# Nanobody side chains at the surface of small nuclear ribonucleoprotein E

The target is small nuclear ribonucleoprotein E: MASTKVQRIMTQPINLIFRFLQSKARIQIWLFEQKDLRIEGRITGFDEYMNLVLDEAEEVSIKKNTRKPLGRILLKGDNITLMMNTGK

The starting binder is a nanobody, numbered sequentially along its chain: QVQLQESGGGLVQSGGSLRLSCAASRNDNGPYAVGWYRQAPGNQRELVASIGMLGGTKYVDSVKGRFTISRDIAENTVYLQMNSLNPEDTAVYYCKGWFPESGESVDYWGKGTQVTVSS

This is the structural model for those sequences.
Amino acid sequence: MASTKVQRIMTQPINLIFRFLQSKARIQIWLFEQKDLRIEGRITGFDEYMNLVLDEAEEVSIKKNTRKPLGRILLKGDNITLMMNTGK
Amino acid sequence: QVQLQESGGGLVQSGGSLRLSCAASRNDNGPYAVGWYRQAPGNQRELVASIGMLGGTKYVDSVKGRFTISRDIAENTVYLQMNSLNPEDTAVYYCKGWFPESGESVDYWGKGTQVTVSS
């Protein structure tokens, strides 16, 4: 067996989602073709296409340094570039 | 530092197929996102297909049903299967990578691979 794969625990995306869901982590989500706006929130549900239900969601403008409350939203998985724990 | 290598371009007849590959030199940080872009002469580089960190995919309307983006995590490679090619698909194709620890400001672009579709 070689150094076969990505070293993040459970290299599969589903395991990352479960960790965020169970820890109730507030995450920041980067979107394709969107350099300014990001979404923050807590994952409370997801489906097989990695569409996410986010609670306490906010739209974050990096350039304006502003936040817009969005409440509970469904975020389409096909728009998601990256997802990171904010540490909050 | 991450380097991206594209391969699989070439000359193909209209209606034919090509499979492009984008391989990352390192993948110590887990899953990453990739976008395939293309640029025809005189045009701006445009996104054609993307696959996110979580595996979600998206396509521009002109390639839906003909192109398929996929990822092999074990091989650290992202593919673009291009079927039913037509001359309007002729362009230089580039892969761009987003890695969880690199942020938006890091430009991990391949050098590009030419795809030419003859009529």

All structures here are computed, and every verdict on binding comes from scoring those predicted interfaces rather than from measurement.

## Asp28Asn, Asn29Tyr, Gly52His and Thr57Ser

The first design combines Asp28Asn and Asn29Tyr in the binder's CDR1 with Gly52His and Thr57Ser in CDR2, and the modelled interaction gets much weaker. In the parent sequence, Asp28 grazes the target's Gln7, Thr57 grazes its Asp78, and Gly52 lies lightly against its Phe32, Ile80 and Thr81. Asn29 has no lasting partner. The variant cannot be placed reliably on the target, and these faint contacts do not single out a cause.

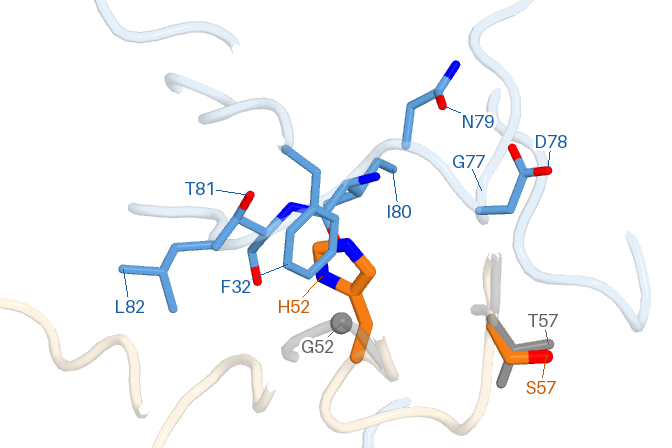
Gly52His and Thr57Ser are overlaid on the parent pose near target Phe32, Asp78 and Thr81, with old side chains gray, new ones orange and target residues blue. Dashes in these pictures mark polar contacts in a single prediction; the discussion ignores those that don't recur across predictions.

## Asn29Tyr, Ser50Ala, Ile51Pro and Leu54Pro

With Asn29Tyr, Ser50Ala, Ile51Pro and Leu54Pro, the binder ranks far worse. In CDR2, Ser50 originally rests against the target's Phe32 and Ile51 brushes it, while Leu54 sits among the target's Pro13, Ile17, Met50, Ile80 and Met83. No dependable binding mode remains. Losing leucine's nonpolar reach or constraining the backbone with prolines could each be responsible.

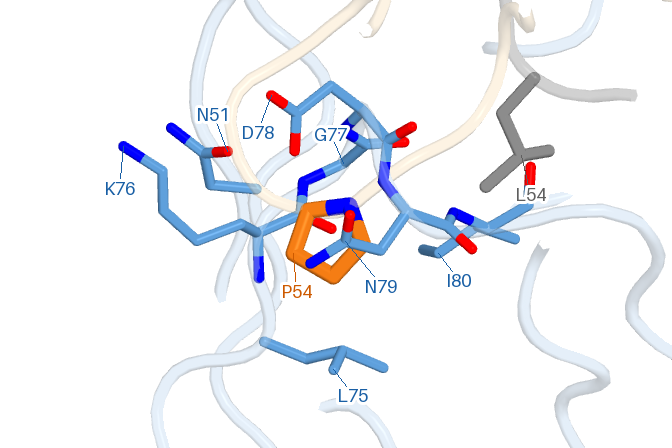
Leu54Pro is superimposed on the parent pose near target Gly77, Asp78 and Ile80.

## Gly52Leu

Gly52Leu, made alone in CDR2, is predicted to be severely damaging. Glycine only skims the target's Phe32, Ile80 and Thr81, and with leucine the binder's position becomes uncertain. A nonpolar side chain seems chemically reasonable beside these neighbours, so the contacts do not explain the result in this sequence.

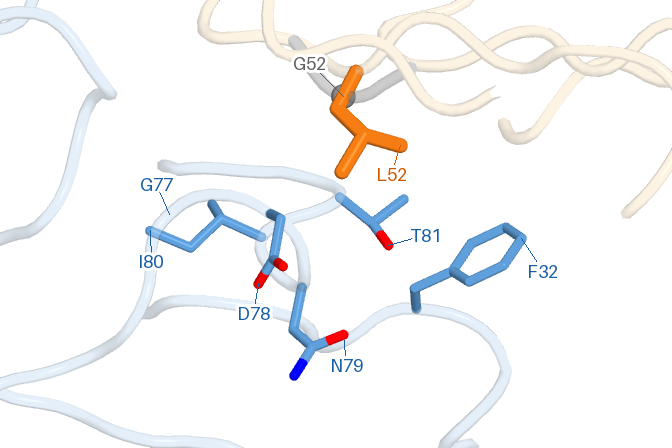
Gly52Leu is shown with target Phe32, Ile80 and Thr81.

## Asp28Ala, Ala33Leu, Thr57Pro and Lys58Arg

For Asp28Ala, Ala33Leu, Thr57Pro and Lys58Arg together, the predicted effect is strongly negative. The binder's Ala33 normally lies against the target's Thr81, and its Lys58 hydrogen-bonds to the target's Asn79. Positions 28 and 57 make only glancing contact. The variant has no well-defined pose, perhaps because leucine crowds position 33 or arginine changes the hydrogen-bond geometry.

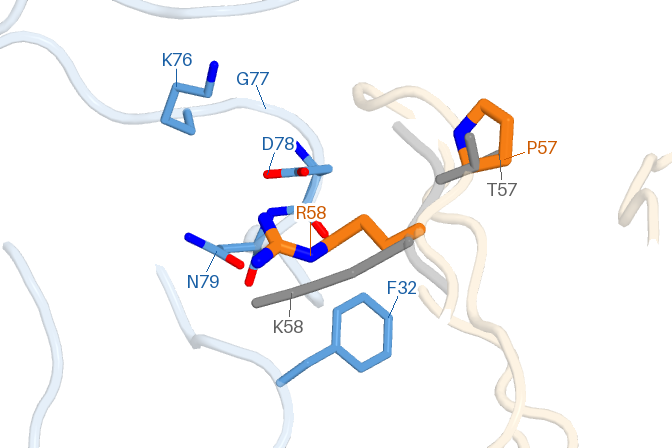
Lys58Arg and Thr57Pro are laid onto the parent pose beside target Phe32, Asp78 and Asn79.

## Gly30Tyr

The CDR1 swap Gly30Tyr makes the modelled interaction far weaker. Gly30 has no persistent contact with the target, yet its replacement leaves the complex poorly defined. Glycine can adopt backbone angles that other residues resist, so the cost may lie in the shape of the loop.

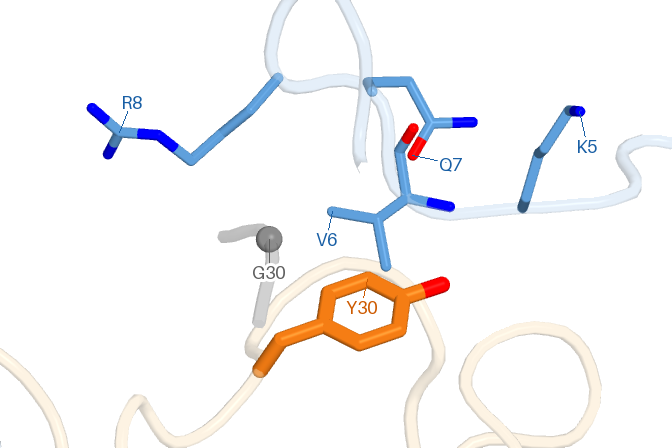
Gly30Tyr is overlaid on the parent pose near target Val6, Gln7 and Arg8.

## Ala33Ile

Ala33Ile, also in CDR1, ranks much worse than the parent sequence. Alanine's methyl group fits against Thr81 on a target strand, whereas isoleucine yields no trustworthy arrangement. Taken with the design containing leucine here, this suggests a close fit that suits a small side chain.

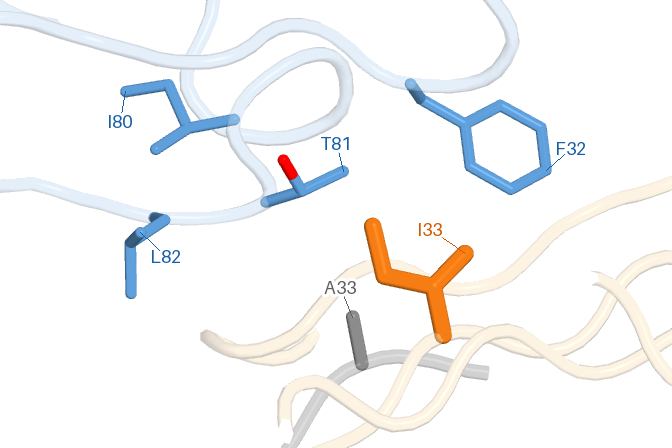
Ala33Ile appears beside target Phe32, Thr81 and Leu82.

## Trp98Ser

The next swap is Trp98Ser in CDR3, and its predicted effect is sharply negative. The binder's tryptophan covers the target's Phe32, Thr81 and Leu82, and with serine no stable placement is found. A small hydroxyl side chain probably cannot replace a broad ring over this largely nonpolar surface.

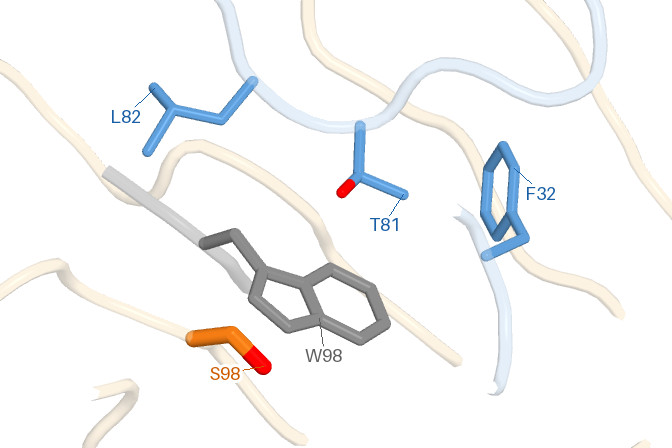
Trp98Ser is shown with target Phe32, Thr81 and Leu82.

## Gly56Glu

Gly56Glu in CDR2 is predicted to be highly damaging. Gly56 sits at the fringe of the target loop containing Gly77 and Asp78, and the glutamate variant lacks a clear binding mode. Repulsion between the new carboxylate and the target's Asp78 is a plausible reason.

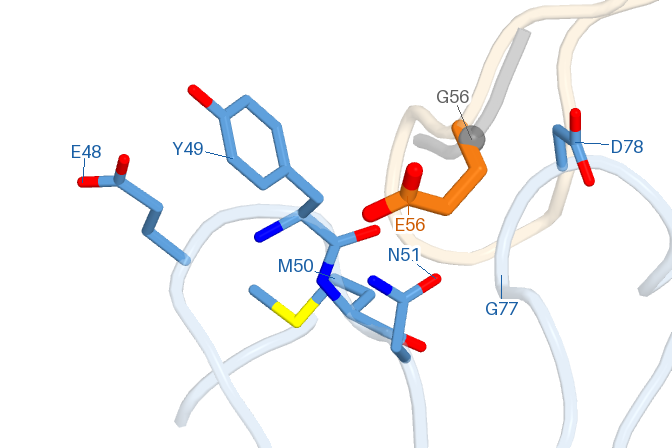
Gly56Glu is superimposed on the parent pose near target Met50, Gly77 and Asp78.

## Val34Trp

With Val34Trp at the end of CDR1, the modelled interaction gets considerably weaker. Valine has only marginal contact with the target's Phe32, and tryptophan leaves the docking uncertain. This position usually faces a nanobody's core, so the extra bulk may disturb the binder itself.

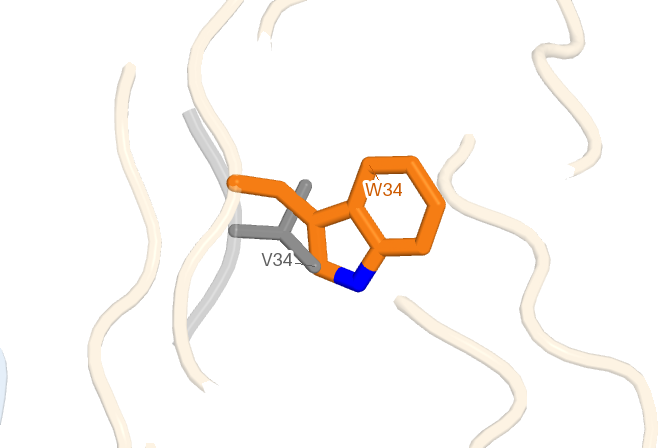
Val34Trp is shown with no target residue close enough to be drawn.

## Asn27Val, Ser50Arg, Gly52Phe and Leu54Ile

A design carrying Asn27Val, Ser50Arg, Gly52Phe and Leu54Ile ranks far worse. Asn27 has no regular target partner, but the CDR2 swaps enlarge Ser50 and Gly52, both beside the target's Phe32, and move the branch point of Leu54 within its nonpolar patch. No convincing complex results. Even a swap that preserves hydrophobicity changes shape, although none of these can be blamed individually.

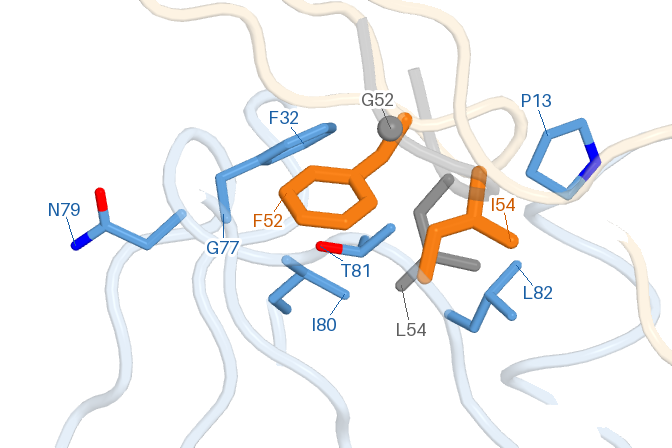
Leu54Ile and Gly52Phe are laid onto the parent pose near target Pro13, Phe32 and Ile80.

## Gly30Asn, Ile51Asn, Leu54Asp and Lys96Arg

Together, Gly30Asn, Ile51Asn, Leu54Asp and Lys96Arg have a large negative predicted effect. The binder's Gly30 and Lys96 make no sustained target contact, and Ile51 makes very little. Leu54, however, lies among the target's Ile17, Met50, Ile80 and Met83, where an aspartate would be costly to strip of water. That may contribute to the unresolved pose, as may the loss of Gly30.

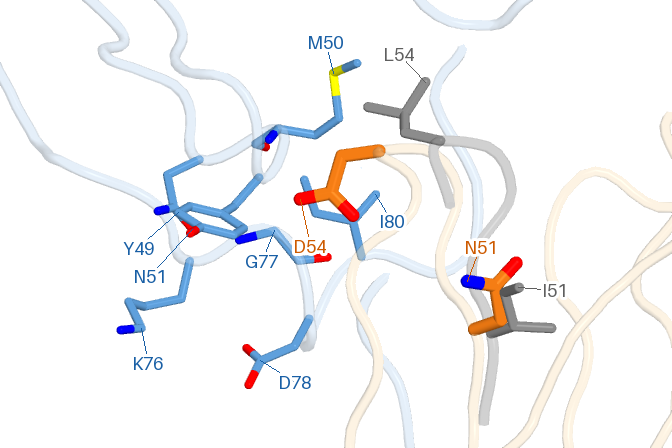
Leu54Asp and Ile51Asn are overlaid on the parent pose near target Met50, Asp78 and Ile80.

## Pro100Met

Pro100Met in CDR3 greatly weakens the modelled interaction. The proline ring rests on the target's Leu82, while the methionine variant settles into no reliable position. Both residues are nonpolar, which suggests that proline's compact shape or its restraint of the loop matters.

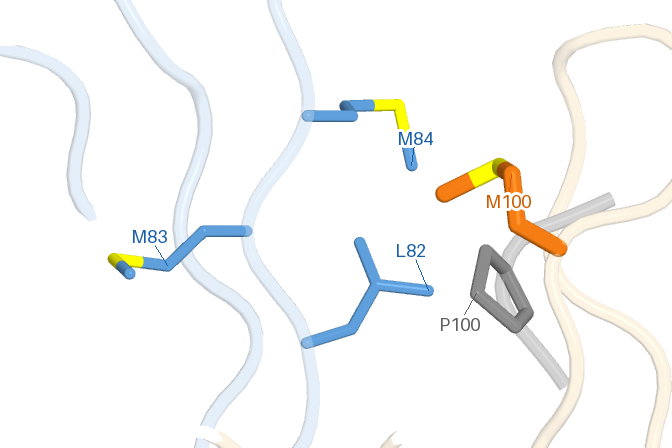
Pro100Met is shown beside target Leu82, Met83 and Met84.

## Gly30Ser

The CDR1 swap Gly30Ser is predicted to be very damaging. No steady target contact is at stake, yet the binder's placement again becomes doubtful. Since small serine fares as poorly as large tyrosine, a backbone preference for glycine is a likelier explanation than bulk.

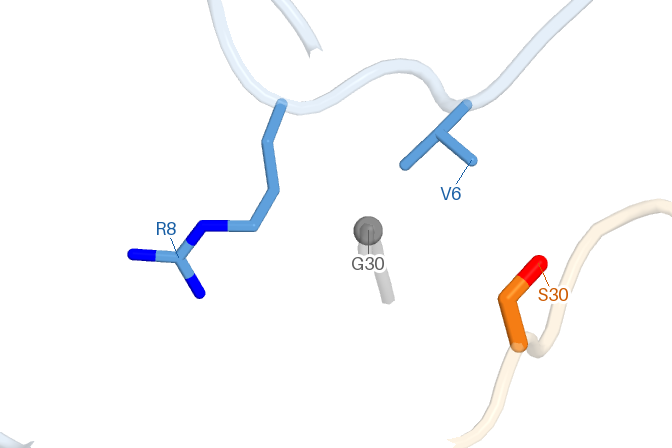
Gly30Ser is superimposed on the parent pose near target Val6 and Arg8.

## Gly30Tyr, Val34Leu, Ser50Leu and Phe99Trp

Combining Gly30Tyr, Val34Leu, Ser50Leu and Phe99Trp gives a design that ranks much worse. In the parent sequence, Ser50 leans on the target's Phe32, Val34 grazes it, and Phe99 grazes the target's Leu82. The larger side chains produce no well-supported pose. Gly30Tyr already does this alone, so little can be learned about the other swaps.

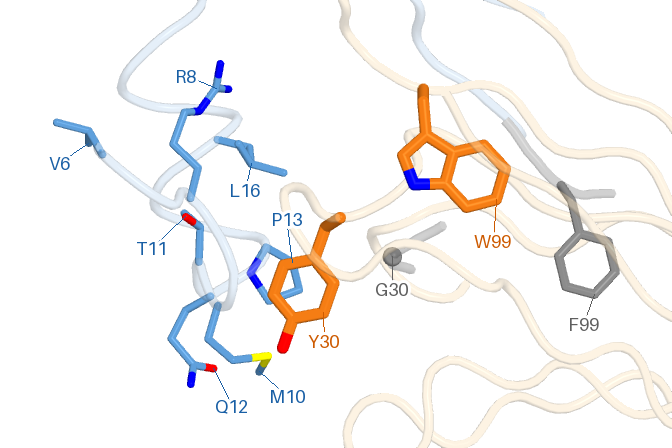
Gly30Tyr and Phe99Trp are shown with target Arg8, Pro13 and Leu16.

## Gly56Thr

With Gly56Thr in CDR2, the modelled interaction gets stronger. Where glycine only brushes the target's Gly77 and Asp78, threonine nestles against both, reaches the target's Met50 and hydrogen-bonds to the Gly77 backbone. The binder's Leu54 gives up its contact with the target's Ile80.

Threonine offers a methyl group and a hydroxyl without glutamate's charge, which seems to suit a site that mixes nonpolar surface, exposed backbone and an acid. This design becomes the parent sequence.

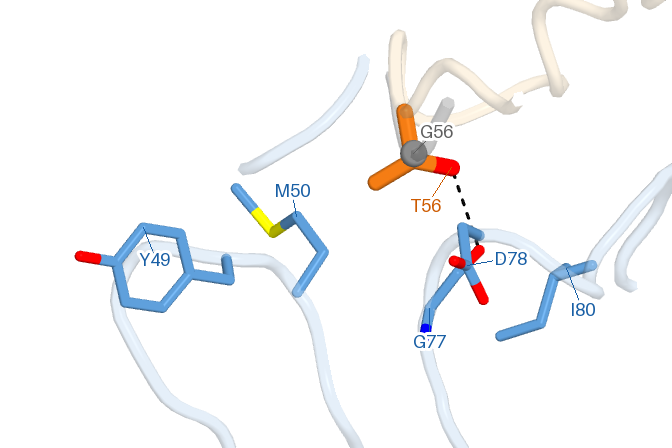
Gly56Thr is shown with target Met50, Gly77 and Asp78.

## Ser105Pro

Ser105Pro in CDR3 is predicted to be advantageous. Serine has no consistent target contact, but proline lies against Trp30, Leu82 and Met84 on the target's strands. Its ring probably complements these aromatic and aliphatic side chains, and it may also steady the loop. Pro105 joins Thr56 in the parent sequence.

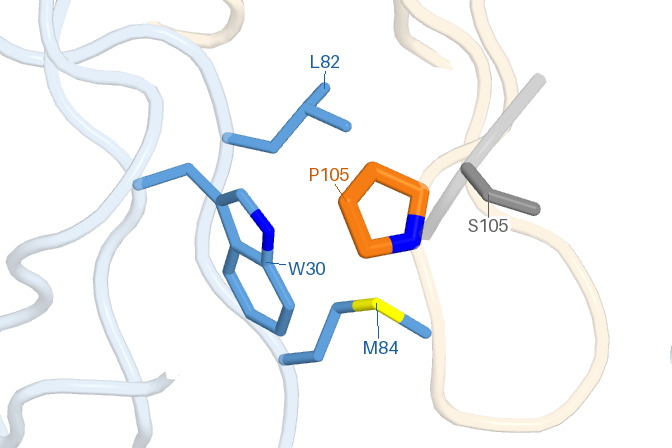
Ser105Pro is shown beside target Trp30, Leu82 and Met84, with the previous binder laid onto the new pose.

## Gly30Ala, Gly52Ser, Glu104Leu and Pro105Leu

For Gly30Ala, Gly52Ser, Glu104Leu and Pro105Leu, the predicted effect is heavily negative. The swaps remove the salt bridge from the binder's Glu104 to the target's Arg38, along with the proline ring that meets the target's Trp30, Leu82 and Met84. They also replace two glycines with little or no target contact, including the sensitive Gly30. Any of these changes could underlie the loss of a defined pose, and the parent sequence stays as it is.

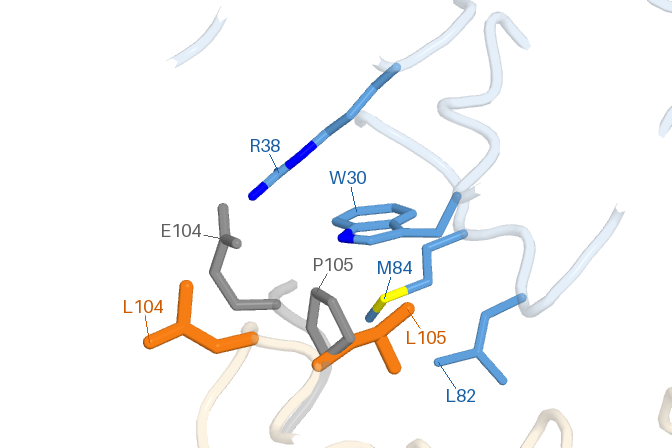
Pro105Leu and Glu104Leu are overlaid on the parent pose near target Trp30, Arg38, Leu82 and Met84.

## Pro31Ser, Tyr32Phe, Gly52Leu and Phe99Tyr

The design with Pro31Ser, Tyr32Phe, Gly52Leu and Phe99Tyr ranks better, and all four swaps are kept. Leu52 now fits against the target's Phe32, Ile80 and Thr81, which glycine only skims. Ser31 gains a faint contact with the target's Leu16, and binder positions 32 and 99 still just graze the target's Leu82.

The binder also shifts. Its Lys58 gains contact with the target's Phe32 and a hydrogen bond to the Asp78 backbone, and its Ile73 meets the target's Gln12. Meanwhile, the binder's Tyr37 and Leu47 let go of the target's Glu33, and Ser50 leaves the target's Phe32.

Gly52Leu alone is predicted to be severely damaging in the starting sequence, so its effect appears to depend on context. The accompanying swaps, or the inherited Thr56 and Pro105, may permit a pose that accommodates leucine. No single swap can take the credit.

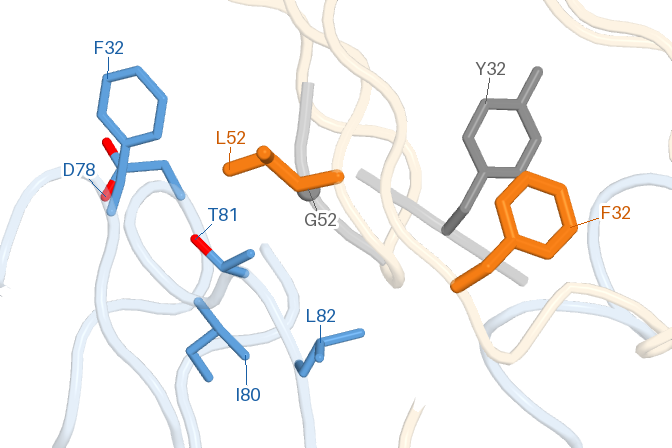
Gly52Leu and Tyr32Phe in the binder are shown with target Phe32, Ile80, Thr81 and Leu82.

## The resulting nanobody

The best design overall carries Pro31Ser, Tyr32Phe, Gly52Leu, Gly56Thr, Phe99Tyr and Ser105Pro. It ranks far better than the start, and its interface is predicted with confidence.

Its sequence is: QVQLQESGGGLVQSGGSLRLSCAASRNDNGSFAVGWYRQAPGNQRELVASILMLGTTKYVDSVKGRFTISRDIAENTVYLQMNSLNPEDTAVYYCKGWYPESGEPVDYWGKGTQVTVSS

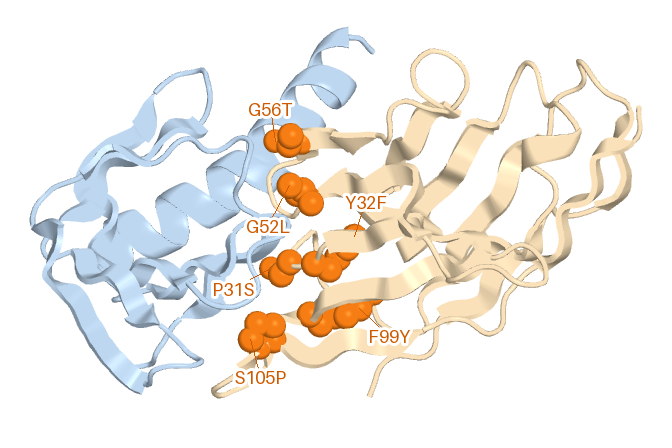
The whole final complex has the target in pale blue, the binder in pale orange and the side chains that differ from the start as orange spheres.

## What the target asks of a binder

The predictions favor nonpolar coverage of the target's Ile80 to Met84 stretch and its surroundings. In CDR2, Met53 contacts the target's Leu16, Leu82 and Met83 and forms a backbone-to-backbone hydrogen bond with Thr81. Leu54 meets the target's Ile17, Met50, Met83 and, in the final model, Ile80 again. Leu52 covers the target's Phe32, Ile80 and Thr81, but is supported only in the final combination. In CDR3, a broad aromatic ring at 98 and compact prolines at 100 and 105 suit the target's Trp30, Leu82 and Met84.

Around this centre, the models favor a small, uncharged threonine at binder position 56 beside the target's Asp78. They also retain polar pairings from binder to target: Lys58 with Asn79 and the Asp78 backbone, Glu104 with Arg38, and framework Asp72 with Arg8. None of these pairings is tested in isolation.

Within the binder, the predictions argue against replacing Gly30, enlarging Ala33, putting tryptophan at 34, shrinking Trp98, exchanging Pro100 for methionine or placing an acid at 56. Changes to Leu54 fare poorly too, though only ever alongside other swaps. The favored binder adds modest side chains that match their neighbours, while keeping the residues that appear to shape its loops.